Side-chain swaps in a minibinder against NusA

The target is transcription elongation factor NusA from Thermoprotei, possibly a single domain of it: MKIPFCTFCVKTRVFCNKCQSLLDSGEYSMLDVDVSDALLNIATGKMEETLRNVEYVKSYEIGNLVIVVLRGIRALPRSIIQQVEYELERALNKKVKVVEKGVNVNELASQLASPARILTTSTSWLPDGTTETIVRITRGELKRLPFKPSELARILSQISGTNIRVEITK

The starting design is an 82-residue minibinder: NKIIKKIRKQIRKLLKQIKLMEKYIKKFRKMMTEGDEDSEEEIADMDDDEIEELITRAAKKIKKLRRQVKQLKKRLKEILRA

This is the structural model for those sequences.
Amino acid sequence: MKIPFCTFCVKTRVFCNKCQSLLDSGEYSMLDVDVSDALLNIATGKMEETLRNVEYVKSYEIGNLVIVVLRGIRALPRSIIQQVEYELERALNKKVKVVEKGVNVNELASQLASPARILTTSTSWLPDGTTETIVRITRGELKRLPFKPSELARILSQISGTNIRVEITK
Amino acid sequence: NKIIKKIRKQIRKLLKQIKLMEKYIKKFRKMMTEGDEDSEEEIADMDDDEIEELITRAAKKIKKLRRQVKQLKKRLKEILRA
């Protein structure tokens, strides 16, 4: 398990110059420290070998949900990912969803929208040279969506670093 | 009693944090004196002066946490006598 902070700094909550700089710059927050702490506890237990090469990227929070972005989990069984989510939920006392860094927007949107299904995605170039991605969900799927469409759009934009909208269709 | 349970829970939480911090301070001091290869991965970018400052700051935080525990124990004693 690779984390962006020193183990001492995470465990003691006394930060060296490097770790303090990561927090002061706004690149990371205390949420990331809390998740890193919990991940270290999981990775020093029975999942040590399974999580050895997994890297912590960043977490995002909406209400009572924490979205944890990891790198190197694509090959792991879904049951392992669910167990990591469970252990993190116990540690953080919040709902947790674990996602892979580097998946395309459609796959990321599908993971975050589950159990609601994504109808389509499309990407277009705007006159100013930037891109916009539209994620389309049917009205019938709204009750299965765990987040408001506006919140999903914000999180997808934050995680992907691109401009994303969610559009509800008939 | 809900207030008593909250105070006892917070005392336990602080004592656990203190114990964990003392464990890592001891670990870092041991690494400074013995040069353990397994521990260098976590401090490879820090010199001895930076490590010593970090240990000193952690020891100061432990003192603050112990004062908080003492204050909570005093509050609990006052509630139990009321």
């Amino acid at each position: 398990m690779k984390i962006p902070f020193c183990t001492f700094c995470v465990k003691t909550r006394v930060f060296c110059n490097k770790c303090q700089s990561l927090l002061d710059s706004g690149e990371y927050s205390m949420l990331d420290v809390d998740v890193s702490d919990a991940l270290l506890n999981i990775a020093t237990g029975k999942m040590e070998e399974t999580l050895r090469n997994v890297e912590y990227v960043k977490s995002y929070e909406i209400g009572n949900l924490v979205i944890v972005v990891l790198r190197g989990i694509r090959a792991l069984p879904r049951s392992i990912i669910q167990q990591v989510e469970y252990e993190l939920e116990r540690a953080l006392n919040k709902k947790v969803k674990v996602v892979e860094k580097g998946v395309n927007v459609n796959e990321l949107a599908s993971q975050l929208a589950s159990p609601a299904r994504i109808l389509t995605t499309s990407t277009s170039w705007l006159p100013d040279g930037t891109t916009e991605t539209i994620v389309r969900i049917t009205r019938g799927e709204l009750k299965r969506l765990p987040f408001k469409p506006s919140e999903l759009a914000r999180i997808l934009s934050q995680i992907s670093g691109t401009n994303i909208r969610v559009e509800i269709t008939k | 009693n809900k207030i008593i349970k909250k105070i006892r829970k917070q005392i336990r939480k602080l004592l656990k944090q203190i114990k964990l911090m003392e464990k890592y301070i001891k670990k870092f001091r041991k690494m400074m004196t013995e040069g353990d290869e397994d521990s260098e991965e976590e401090i490879a970018d820090m010199d001895d002066d930076e490590i010593e400052e970090l240990i000193t700051r952690a020891a100061k935080k432990i003192k603050k946490l112990r004062r908080q525990v003492k204050q909570l124990k005093k509050r609990l004693k006052e509630i139990l006598r009321a």

The site on the target runs from Phe5 and Cys6, through a helix bearing Thr7, Phe8, Lys11 and Thr12, to a loop of Val14, Phe15 and Cys16, followed by Asn17. The binder faces it with two helices and their connecting loop. All structures and swap outcomes here are computed predictions, not measurements. Each round modifies the incumbent, the best design so far.

Round 1 combines Glu42→Met in the binder's loop with Leu54→Ile and Ala58→Arg in its second helix. Glu42 hydrogen-bonds to target Thr7, Leu54 rests against target Phe8 and Cys16, and Ala58 grazes target Phe8 and Val14. The variant scores far below the starting design and has no reliable placement. A lost hydrogen bond, altered branching or a bulky charge beside nonpolar groups could each be responsible.

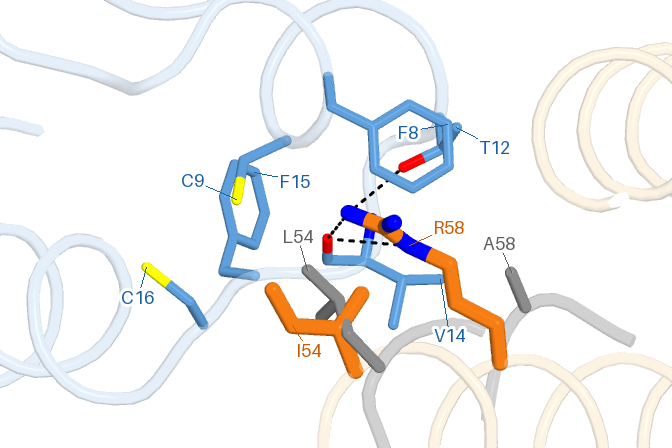
Ala58→Arg and Leu54→Ile, with old side chains gray, new ones orange, and target residues including Phe8, Val14 and Cys16 blue. In every panel, a dashed line is a polar contact in that particular model; some don't hold up in repeat predictions, and the text doesn't count them.

Round 2 makes Leu54→Lys alone, replacing the side chain that covers target Phe8 and Cys16. The calculation strongly disfavors it and finds no convincing complex. The likely cost is burying a charged amine on a hydrophobic patch.

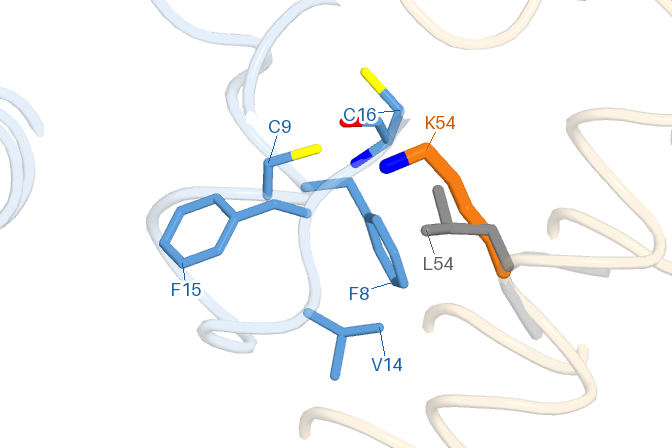
Leu54→Lys beside target Phe8, Cys9, Val14, Phe15 and Cys16.

Round 3 joins Leu54→Lys to Tyr24→Phe and Phe28→Val in the first helix. Tyr24 lies against target Thr7, Phe8 and Lys11, and Phe28, like Leu54, meets target Phe8. This also scores far below the incumbent, with no dependable binding mode. The lysine is enough to do that by itself, so the aromatic swaps cannot be judged.

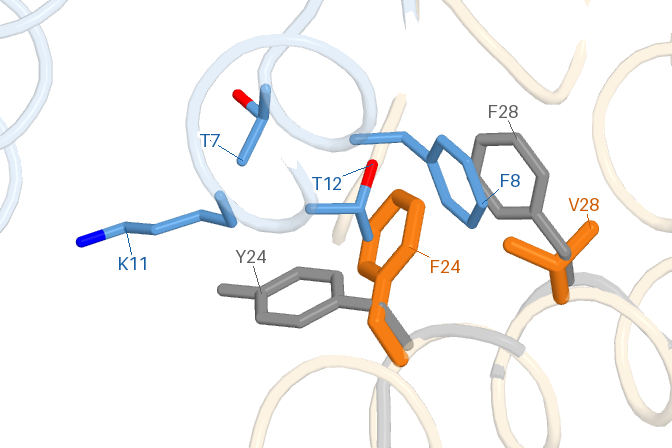
Tyr24→Phe and Phe28→Val laid onto the earlier design's pose, with target Thr7, Phe8, Lys11 and Thr12.

Round 4 tries Glu50→Asp, shortening a second-helix residue that only brushes target Cys16 and Asn17. It scores about level, and the incumbent stays. Asp50 holds no steady contact. Elsewhere, binder Arg57 gains a hydrogen bond to target Asn17, Glu42 trades its bond to target Thr7 for packing against Cys6, and Tyr24 slips off target Thr7 and Lys11. These shifts may roughly cancel.

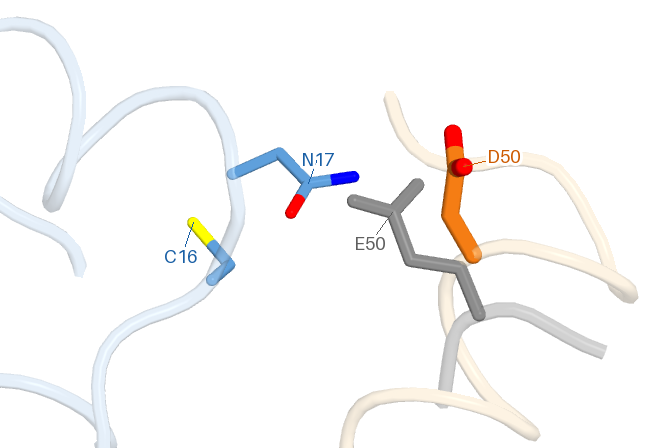
Glu50→Asp near target Cys16 and Asn17.

Round 5 removes the charge at the same lightly touching position with Glu50→Gln. The calculation is again indifferent, and the swap is dropped. Gln50 has no lasting contact either, while a few contacts elsewhere reshuffle. Position 50 seems too peripheral for its length or charge to matter much.

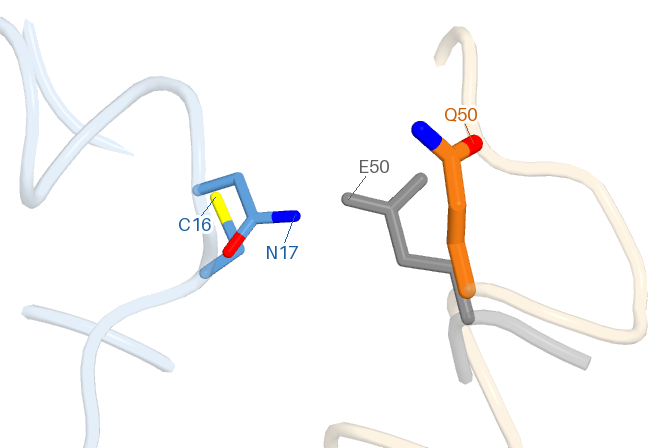
Glu50→Gln near target Cys16 and Asn17.

Round 6 is Arg57→Phe in the second helix. The arginine leans on target Val14 and hydrogen-bonds to the backbone of target Phe15. The variant is heavily disfavored and cannot be placed with confidence. A phenyl ring can pack but cannot donate that hydrogen bond, which suggests the polar contact helps locate the binder.

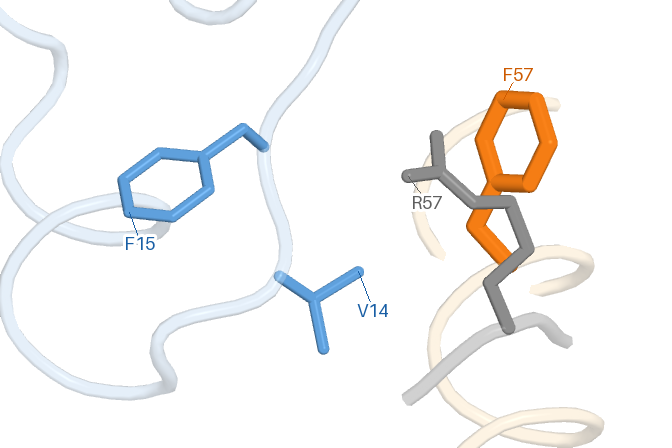
Arg57→Phe beside target Val14 and Phe15.

Round 7 brings Gln17→Leu to the first helix, where the glutamine just reaches target Thr12. It scores above the starting design and becomes the incumbent. Leu17 itself only skims target Lys11 and Thr12. Binder Arg57 gains a hydrogen bond to target Asn17 while leaving Val14, and Tyr24 loses its packing with target Thr7 and Lys11. Leucine may suit the nonpolar parts of its neighbors, but the contacts do not clearly explain the gain.

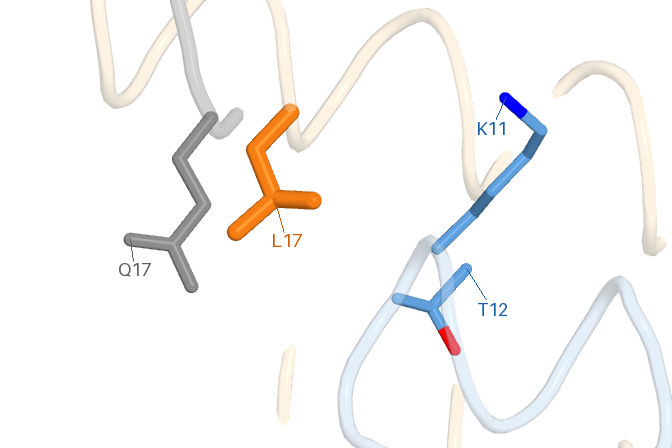
Gln17→Leu with target Lys11 and Thr12.

Round 8 groups Leu20→Lys, Met46→Leu and Arg57→Tyr. Leu20, in the first helix, now grazes target Lys11, the loop's Met46 sits on target Cys16, and Arg57 bonds to the target's Phe15 backbone and Asn17. The result scores far below the incumbent and lacks a trustworthy pose. Losing the arginine is a likely cause given round 6, though a new lysine facing target Lys11 could add repulsion.

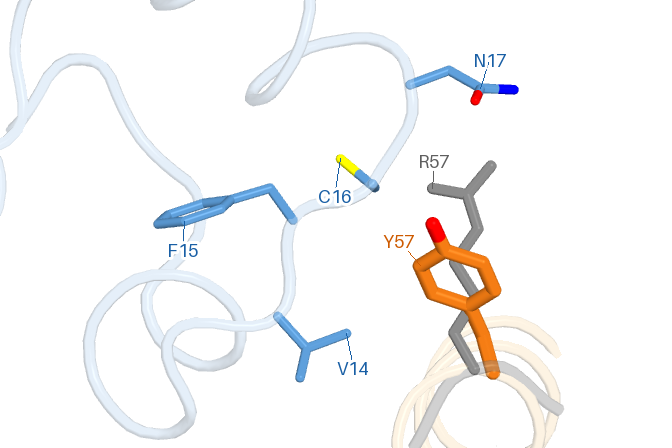
Arg57→Tyr with target Val14, Phe15, Cys16 and Asn17.

Round 9 groups Lys6→Leu and Met21→Ile in the first helix with Ala58→Phe. Lys6 has no regular partner, Met21 presses on target Thr12, and Ala58 scarcely reaches target Phe8 and Val14. The calculation favors this variant, and all three swaps carry forward alongside Leu17. Phe58 nestles against target Phe8, Thr12 and Val14, Ile21 keeps the Thr12 contact, and Leu6 stays off the interface. Binder Leu17 now settles on target Thr12 and Glu42 adds contacts to target Cys6 and the Thr7 backbone, while Lys61 loses a hydrogen bond to the target's Thr12 backbone. The ring plausibly fills space that alanine leaves empty, although no variant isolates its effect.

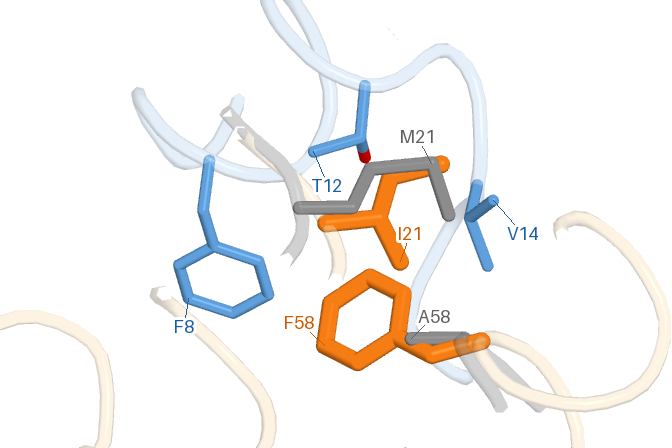
Ala58→Phe and Met21→Ile with target Phe8, Thr12 and Val14.

Round 10 tests Ile21→Val, Tyr24→Phe and Arg57→Asp. Ile21 touches target Thr12, Tyr24 covers target Phe8 and Thr12, and Arg57 still bonds to target Phe15 and Asn17. The set is strongly disfavored, leaving no credible docked structure. Aspartate is short and cannot donate to a backbone carbonyl, which fits the other Arg57 replacements, but the accompanying swaps may contribute.

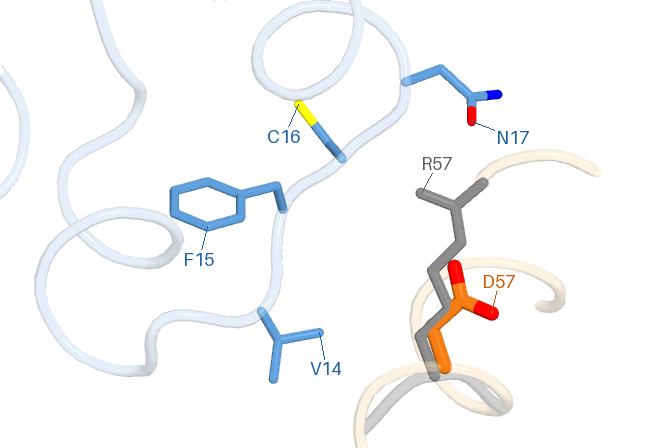
Arg57→Asp laid onto the earlier design's pose, with target Val14, Phe15, Cys16 and Asn17.

Round 11 makes Gln68→Glu at a second-helix position without steady target contact. It scores on a par with the incumbent and is not kept. The glutamate finds no partner either, so its charge is probably too distant to matter.

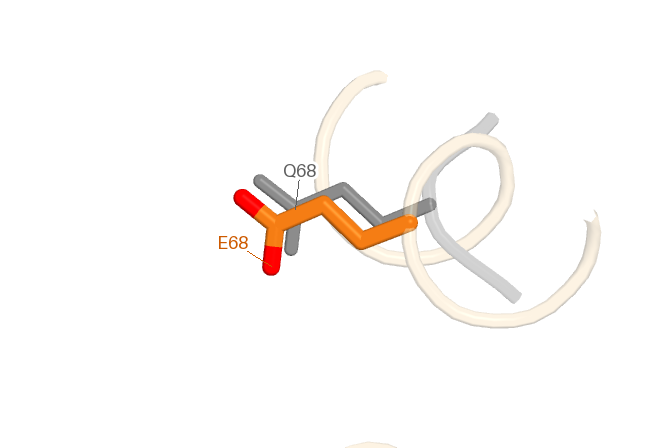
Gln68→Glu, with no target residue close enough to draw.

Round 12 is Leu20→Ser, at a residue that now lies against target Lys11 and Thr12. It scores below the incumbent. Ser20 has no steady contact, probably because it is too small to reach the lysine's hydrocarbon stem or the threonine's methyl group.

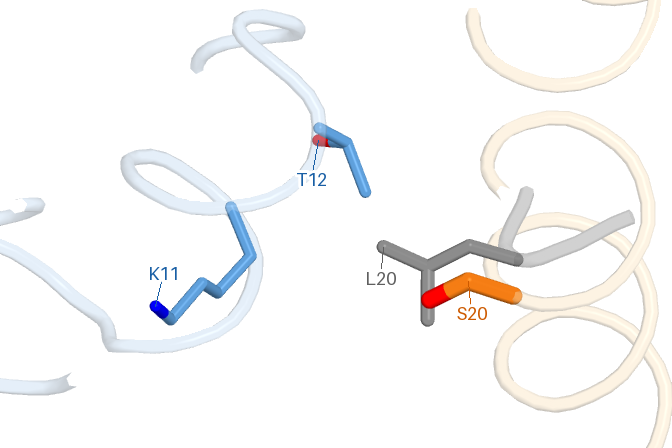
Leu20→Ser with target Lys11 and Thr12.

Round 13 combines Leu20→Ile, Ile21→Thr and Phe28→Glu. Leu20 and Ile21 together cover target Lys11 and Thr12, and Phe28 meets target Phe8. The calculation disfavors the variant by a wide margin, and its placement is uncertain. A carboxylate against the target's aromatic ring is a reasonable suspect, though the swaps cannot be separated.

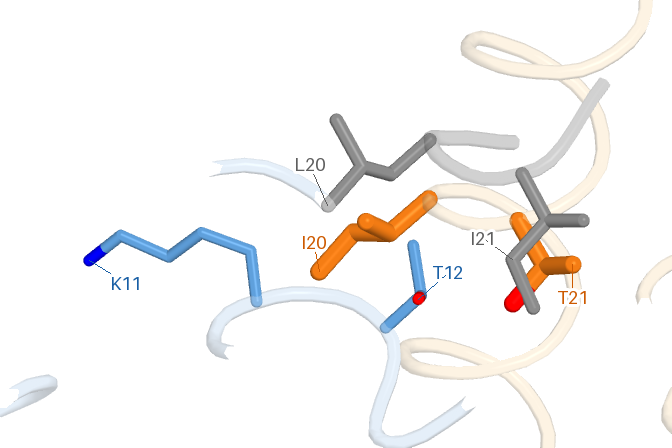
Leu20→Ile and Ile21→Thr with target Lys11 and Thr12.

Round 14 tries Ile7→Leu, early in the first helix and clear of the interface. The outcome is essentially a tie, so the incumbent remains. Leu7 also stays out of contact, and such a conservative change presumably leaves the helix undisturbed.

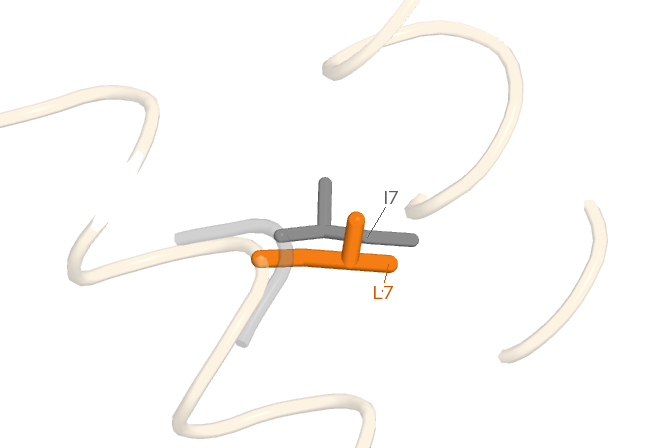
Ile7→Leu, with no target residue near enough to show.

Round 15 makes Leu20→Thr, Ser39→Ile and Phe58→Met. Leu20 contacts target Lys11 and Thr12, the loop's Ser39 has no steady partner, and Phe58 spans target Phe8, Thr12 and Val14. The variant scores about even with the incumbent and is not adopted. Thr20 retains target Lys11 and Met58 retains target Phe8 and Val14, while Ile39 stays uninvolved. Threonine's extra methyl may preserve packing that serine cannot, and methionine appears to be a workable substitute for the ring in this combination.

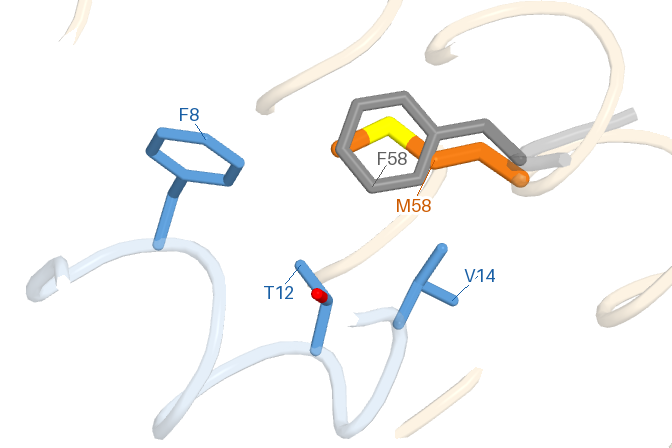
Phe58→Met with target Phe8, Thr12 and Val14.

The best design is the one from round 9, which scores far above the start and has a confidently predicted interface. It carries Lys6→Leu, Gln17→Leu, Met21→Ile and Ala58→Phe: NKIIKLIRKQIRKLLKLIKLIEKYIKKFRKMMTEGDEDSEEEIADMDDDEIEELITRFAKKIKKLRRQVKQLKKRLKEILRA

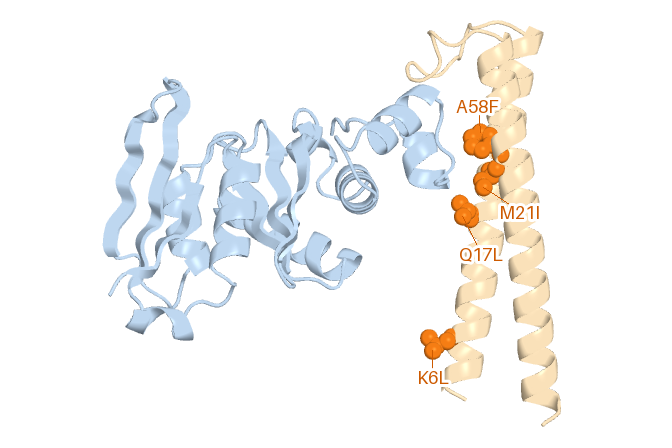
The final complex, with the target pale blue, the binder pale orange and the side chains that differ from the start as orange spheres.

For this target, the predictions favor nonpolar cover over Phe8, Thr12, Val14 and Cys16, flanked by hydrogen bonds. Binder Tyr24, Phe28, Ile43, Leu54 and Phe58 surround target Phe8, and position 58 appears to suit a large hydrophobic residue such as phenylalanine or perhaps methionine. Aliphatic side chains at binder positions 17, 20 and 21 cover target Lys11 and Thr12. On the flanks, Arg57 bonds to the target's Phe15 backbone and Asn17, and Glu42, never swapped alone, bonds to target Thr7.

The predictions argue against replacing Arg57, putting lysine at 54 or shrinking 20 to serine. Charges at 28 and 58 also look risky, though that evidence comes only from combined swaps. The conservative changes tried at binder positions 7, 50 and 68 make little difference to predicted binding.